Fitting a nanobody to urease subunit beta

A surface built from beta strands and short loops poses a mixed chemical problem. On urease subunit beta from Nocardia, valines lie among hydroxyl groups and charges of both signs, and a partner must compensate for the water it displaces from the polar ones. The effects reported here come from a structure prediction model, and real binding may differ.

Target sequence: MIPGEYRLSDEPLPGGDRGAHVSVVMVNTGDRPIQVGSHLHLPEANAALEFDRAATEGCHLDIPAGTSIRFEPGVSRTVACARFGGRR

Starting nanobody: QVQLVESGGGLVQAGGSLRLSCAASGFIFSDYNSGWYRQAPGKEREFVAAIILIIDKAYYADSVKGRFTISRDNAKNTVYLQMNSLKPEDTAVYYCAVISLSAVSPDDPNSYWGQGTQVTVSS

Predicted starting complex, target first:
Amino acid sequence: MIPGEYRLSDEPLPGGDRGAHVSVVMVNTGDRPIQVGSHLHLPEANAALEFDRAATEGCHLDIPAGTSIRFEPGVSRTVACARFGGRR
Amino acid sequence: QVQLVESGGGLVQAGGSLRLSCAASGFIFSDYNSGWYRQAPGKEREFVAAIILIIDKAYYADSVKGRFTISRDNAKNTVYLQMNSLKPEDTAVYYCAVISLSAVSPDDPNSYWGQGTQVTVSS
């Protein structure tokens, strides 16, 4: 799984490496949990989820396909993001 | 021993202002995410504002954006909530919280809460 820790990949190339890897902090500013699935285009995420949306253009969460991350109200999570196509 | 002590609550007329303070002992605010939550009678606790340590950025619930400002004074080891343009619906007990960087819930065991301070906004 993608770890919740800050592990930086310093190699940019395709394959299992997350060469277009972006880490962003997301904060649920709403009053209900928000679930974000592995294939959601991140700029389209629920508006109550606050993060640098421009930095996530063309990206999805870098988590196993078919899984998701749950964001509780008021909690921040640092998440890894990968570009669609992962290989750019 | 970690302690959070809120102050600055009280009764205020609608349209008025209050400044809440949260003084910490036993830890340093600059090493944690910190925030304010509130709970009105019969309602669930709701998020108000937070400072996220790693990016040093403040976030707010939609209902308070533009009216409330969270800030921190590291020299005084204190977090503040400036509340302007108060409305009756802001009436609640306000809680200061220190939220673990790894928390997936505000109720995480490594998170700490103050005792709360009452804010009452009359119309």

Numbering runs sequentially along each chain, without an antibody scheme. Each trial alters the incumbent, the best nanobody so far, in its binding loops, CDR1 to CDR3. The starting design has no reliable placement on the target, so its contacts are unknown.

The first trial changes asparagine 33 to isoleucine in CDR1. The variant ranks worse. Replacing the amide with hydrocarbon yields no dependable pose, leaving no contacts to interpret.

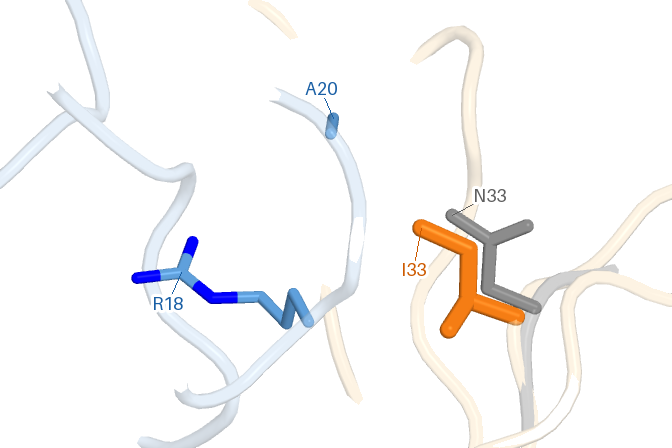
Asparagine 33 to isoleucine, with the old binder laid onto the new pose, shows the old side chain in gray, the new in orange, and target Arg18 and Ala20 in blue. In every panel, a dashed line is a polar contact in that particular model; some don't hold up in repeat predictions, and the text doesn't count them.

In CDR2, the next change is isoleucine 54 to methionine. The result is a predicted loss, and the more flexible side chain leaves the placement unresolved.

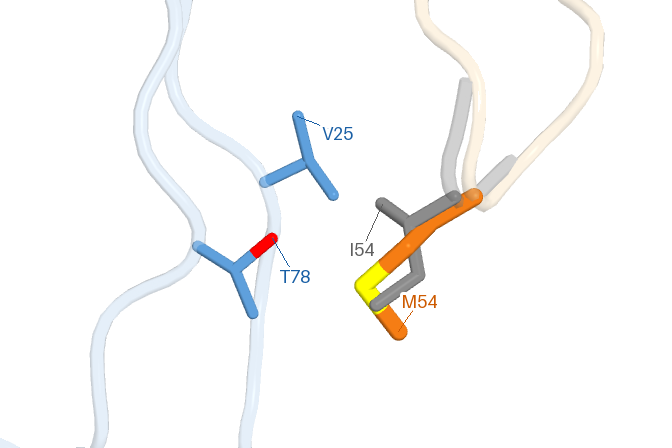
Isoleucine 54 to methionine, with target Val25 and Thr78 and the old binder laid onto the new pose.

Trial 3 combines asparagine 33 to leucine, isoleucine 54 to tyrosine and, in CDR3, serine 105 to arginine. It ranks worse than the start, again without a trustworthy pose.

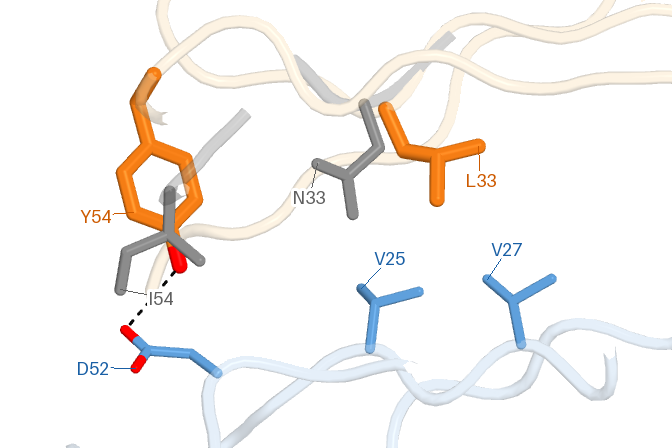
The changes to Tyr54 and Leu33, with target Val25, Val27 and Asp52 and the old binder laid onto the new pose.

Three CDR3 changes follow: leucine 101 to proline, serine 102 to aspartate and valine 104 to glutamate. The modelled interface improves, and this design becomes the incumbent. A definite pose emerges, in which Asp102 makes a backbone-to-backbone hydrogen bond with target Ser76 and also bonds to the backbone of target Thr78. Glu104 grazes target Arg70, Glu72, Val75 and Arg77, while Pro101 has no consistent partner. Pairing with the target strand plausibly anchors the loop, though the three changes share the credit.

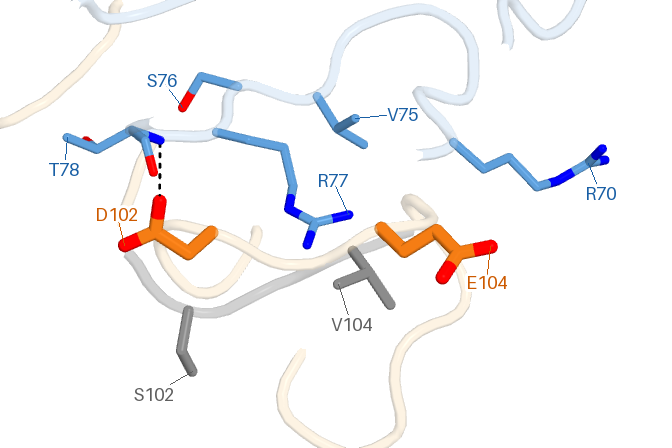
The changes to Glu104 and Asp102, with target Arg70, Val75, Ser76, Arg77 and Thr78.

Isoleucine 52 to glycine removes a CDR2 side chain that rests against target Val27 and Ser76. The predicted loss is large. The pose becomes uncertain, suggesting that this nonpolar contact, or a backbone stiffer than glycine's, helps seat the nanobody.

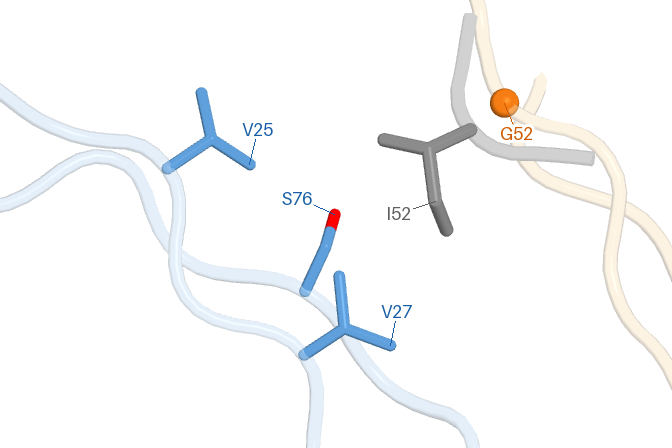
Isoleucine 52 to glycine, laid onto the earlier pose, with target Val25, Val27 and Ser76.

Glutamate 104 to glutamine neutralizes a residue lightly touching target Arg70 and Arg77. This is predicted to diminish binding. Gln104 lies against target Arg77, but an amide of similar size probably cannot replace the attraction between a carboxylate and two arginines.

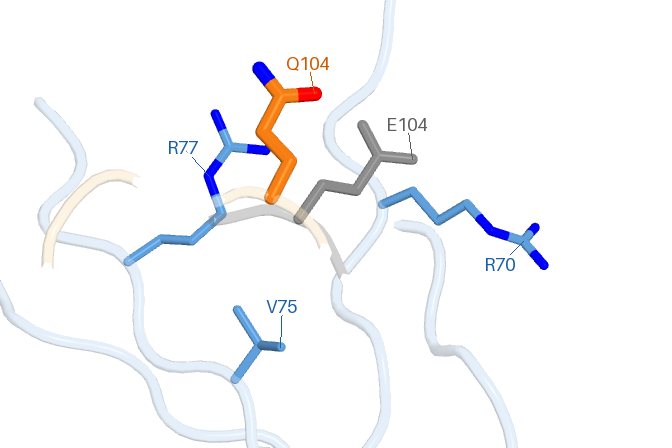
Glutamate 104 to glutamine, with target Arg70, Val75 and Arg77.

Trial 7 changes alanine 50 to glycine, tyrosine 59 to isoleucine and aspartate 102 to serine. In CDR2, Ala50 brushes target Gly74 and Tyr59 covers target Val27, Thr29 and Glu50, while Asp102 holds the strand. The modelled interface deteriorates. Ile59 keeps the same neighbours and framework Tyr37 gains a hydrogen bond to the backbone of target Gly74, but Gly50 and Ser102 make no lasting contact. The missing strand bonds are a likely cause.

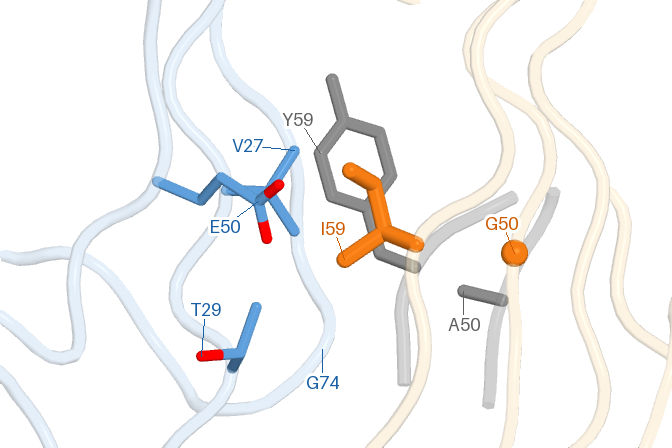
The changes to Ile59 and Gly50, with target Val27, Thr29, Glu50 and Gly74.

Next come alanine 50 to valine, glutamate 104 to tryptophan and proline 106 to tyrosine. Of the old residues, only Pro106 sits firmly on the target, at Glu72 and Val75. The combination ranks worse. Trp104 leans on target Arg77, Val50 skims target Val27 and Gly74, and Tyr106 just reaches target Pro73 and Val75. Added bulk apparently does not repay the lost charge and proline fit.

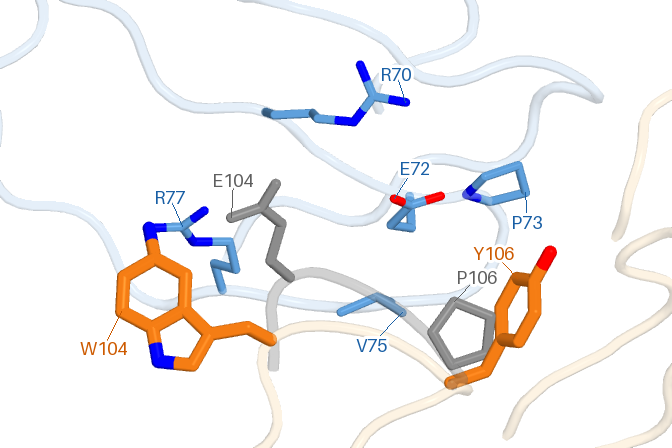
The changes to Trp104 and Tyr106, with target Arg70, Glu72, Pro73, Val75 and Arg77.

Isoleucine 55 to glycine, at a CDR2 contact with target Val25, is tried with aspartate 102 to serine and glutamate 104 to valine, at the strand and arginine contacts. The design ranks far worse and has no reliable pose, perhaps because two loops lose their footholds together.

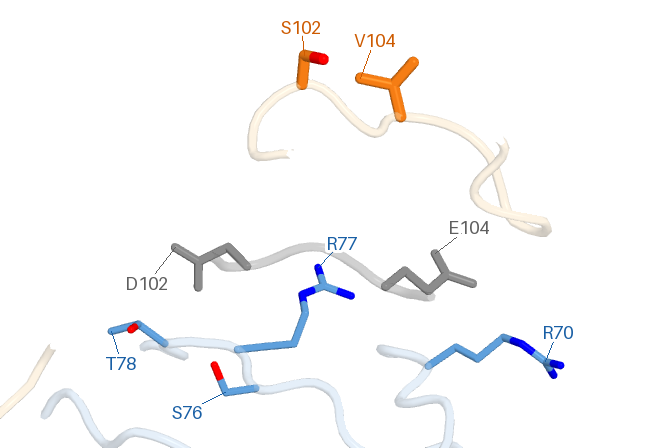
The changes to Val104 and Ser102, laid onto the earlier pose, with target Arg70, Ser76, Arg77 and Thr78.

Proline 106 to valine replaces the ring lying on target Glu72 and Val75. The change is predicted to be harmful. Val106 meets those residues and target Pro73 only faintly, so proline may supply a fit or loop shape that neither valine nor tyrosine reproduces.

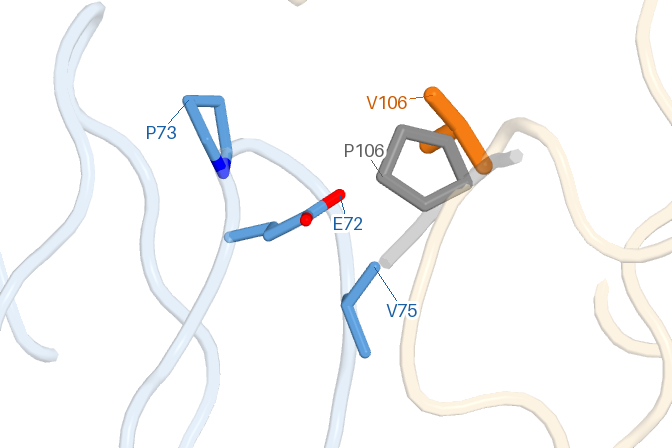
Proline 106 to valine, with target Glu72, Pro73 and Val75.

Trial 11 changes asparagine 33 to glutamine, serine 34 to methionine and glutamate 104 to threonine. Asn33 hydrogen-bonds to target Ser76, Ser34 has no regular partner, and Glu104 lies by the target arginines. A predicted loss follows. With the pose uncertain, contacts cannot assign a cause.

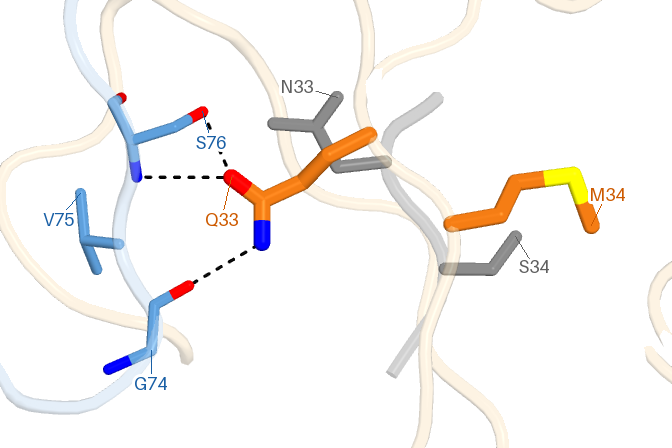
The changes to Gln33 and Met34, with target Gly74, Val75 and Ser76.

Isoleucine 55 to methionine alters a contact with target Val25. It ranks better and is carried forward. Met55 touches the same valine, and its unbranched chain may settle there more easily. In this new incumbent Glu104 is also more engaged, lying against target Arg70, forming salt bridges with target Arg70 and Arg77, and pairing backbones with target Glu72.

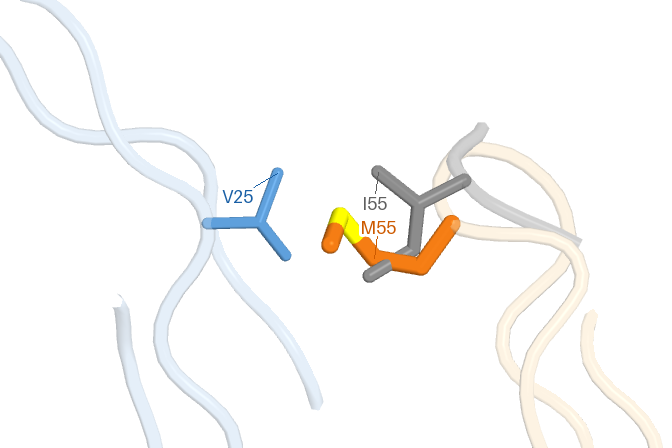
Isoleucine 55 to methionine, with target Val25.

Asparagine 33 to aspartate puts a charge on a hydrogen-bond partner of target Ser76. The modelled interface deteriorates sharply. That bond survives and framework Tyr37 gains contact with target Gly74, but Glu104 loses its hold on target Arg70 and Glu72. A carboxylate here may be costly to strip of water and may shift the pose.

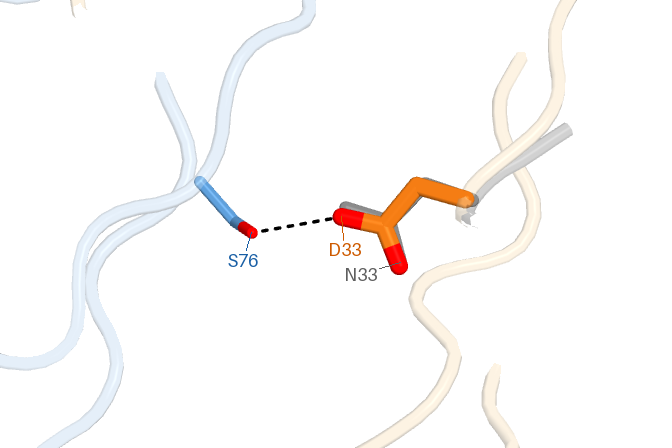
Asparagine 33 to aspartate, with target Ser76.

Alanine 58 to threonine, at a CDR2 position without steady contacts, accompanies aspartate 102 to serine and glutamate 104 to threonine, which replace the strand-bonding and salt-bridging residues. The variant ranks worse. Thr58 and Ser102 find no stable partner, Thr104 merely rests on target Arg77, and binder Ser105 lets go of target Glu72. These losses probably outweigh any relief from separating binder Asp107 and that same glutamate.

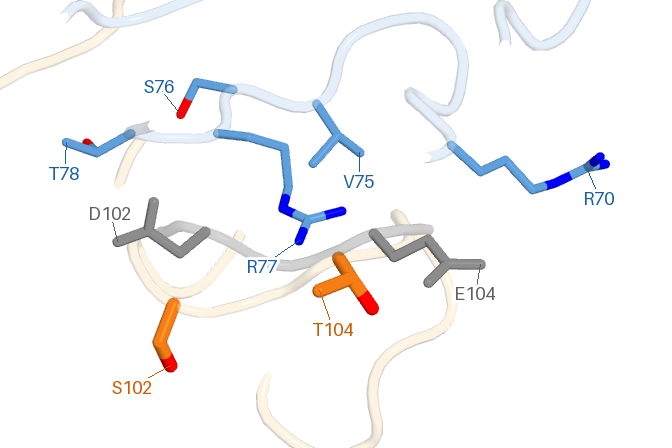
The changes to Thr104 and Ser102, with target Arg70, Val75, Ser76, Arg77 and Thr78.

Tyrosine 59 to leucine and glutamate 104 to tyrosine replace the ring over target Val27, Thr29 and Glu50 and the charge beside the target arginines. Together they are predicted to diminish binding greatly. No dependable pose remains, and either change could be responsible.

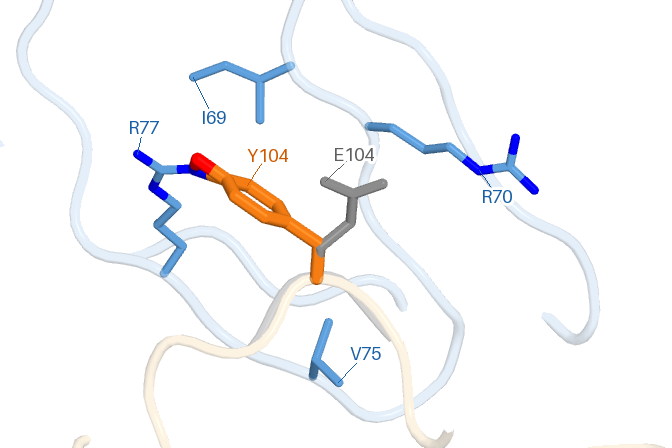
Glutamate 104 to tyrosine, with target Ile69, Arg70, Val75 and Arg77.

Trial 16 pairs isoleucine 54 to phenylalanine, at a contact with target Val25, with aspartate 102 to histidine, at the bonds to target Ser76 and Thr78. It brings a large predicted loss. The placement becomes uncertain, possibly because the rings fit poorly where smaller groups sat.

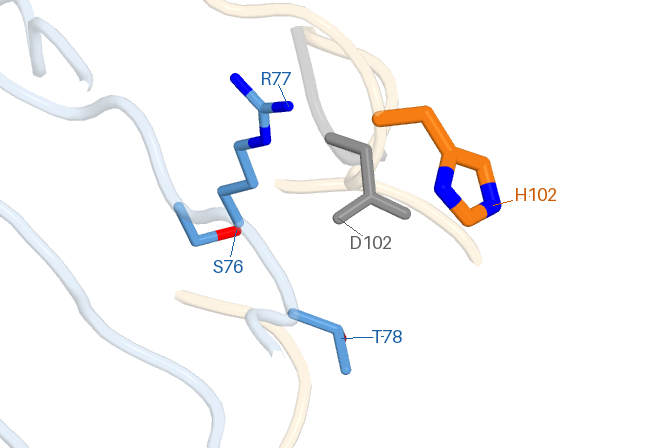
Aspartate 102 to histidine, with target Ser76, Arg77 and Thr78.

Serine 100 to proline changes a CDR3 residue with no persistent target contact. This is predicted to be helpful, and the variant becomes the incumbent. Pro100 also lacks a partner, so contacts do not explain the gain. Together with Pro101 it may stiffen the loop ahead of Asp102.

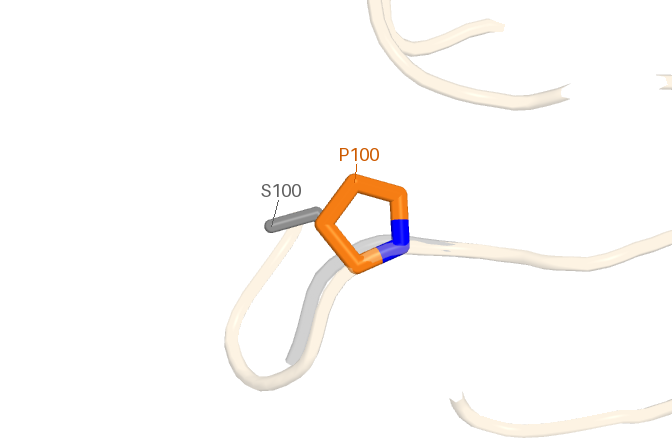
Serine 100 to proline, with no target residue near enough to draw.

Isoleucine 52 to valine, on target Val27 and Ser76, comes with leucine 53 to glutamate, where there is no sustained contact. The modelled interface improves, and both changes are kept. Val52 retains both partners, Glu53 has none, and Glu104 now lies near the like charge of target Glu72. Valine may fit more neatly, or glutamate may suit an exposed position, but the trial does not separate them.

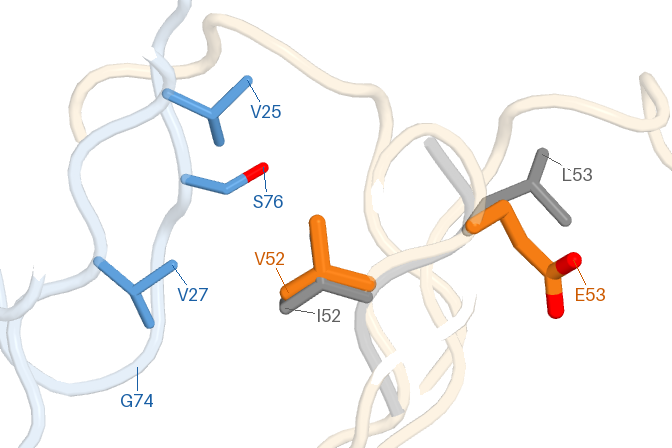
The changes to Val52 and Glu53, with target Val25, Val27, Gly74 and Ser76.

Aspartate 102 to serine and glutamate 104 to aspartate shorten the residues bonded to target Ser76 and Thr78, and to target Arg70 and Glu72, respectively. The pair ranks far worse. Ser102 disengages, Asp104 bridges to target Arg77 instead, and binder Ser105 loses its packing against target Glu72, although Pro106 gains contact with target Val75. Keeping a negative charge at 104 seems insufficient to preserve the loop's arrangement.

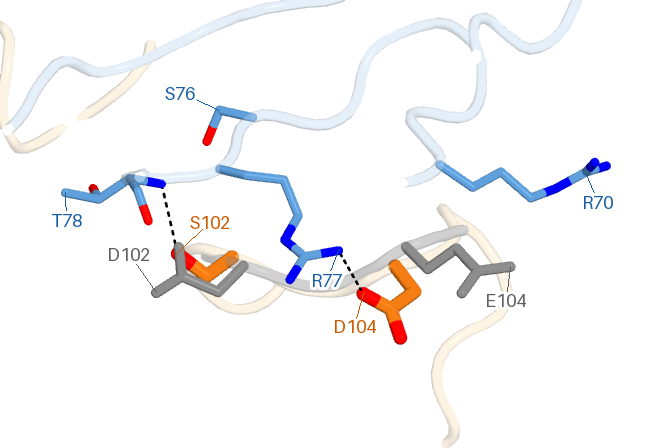
The changes to Asp104 and Ser102, with target Arg70, Ser76, Arg77 and Thr78.

The best design overall is that of trial 18, carrying Val52, Glu53, Met55, Pro100, Pro101, Asp102 and Glu104. It ranks far better than the start, and its interface is predicted with confidence.

Final nanobody: QVQLVESGGGLVQAGGSLRLSCAASGFIFSDYNSGWYRQAPGKEREFVAAIVEIMDKAYYADSVKGRFTISRDNAKNTVYLQMNSLKPEDTAVYYCAVIPPDAESPDDPNSYWGQGTQVTVSS

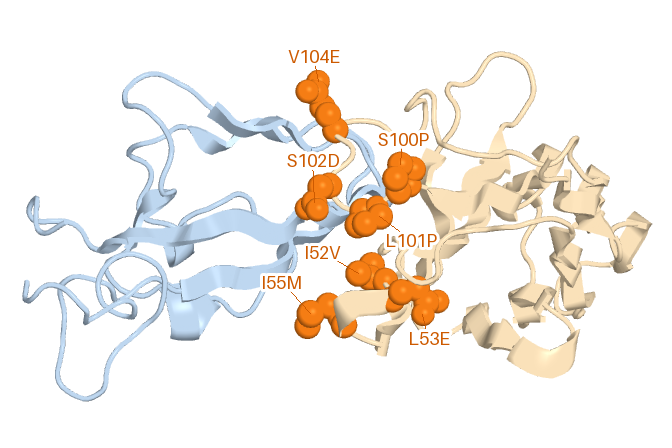
The final complex, with the target pale blue, the binder pale orange and side chains that differ from the start as orange spheres.

The predictions favor a binder that joins backbone pairing to nonpolar cover. In CDR3, Asp102 bonds to target Ser76 and Thr78, Glu104 reaches target Arg70 and the backbone of target Glu72, and Ser105 and Pro106 lie against that glutamate. Prolines at 100 and 101 may support this shape. In CDR2, Val52, Ile54, Met55 and Tyr59 cover the patch around target Val25 and Val27, while CDR1 offers target Ser76 the neutral amide of Asn33. The framework also contributes, with Tyr37 bonding to the backbone of target Pro73, Phe47 covering target Thr29, Pro73 and Gly74, and Lys65 pairing with target Glu50.

Single changes argue against glycine at binder position 52, a negative charge at 33, a neutral amide at 104 and valine at 106. Replacing Asp102 is also disfavored in every trial that does so, although always alongside other changes.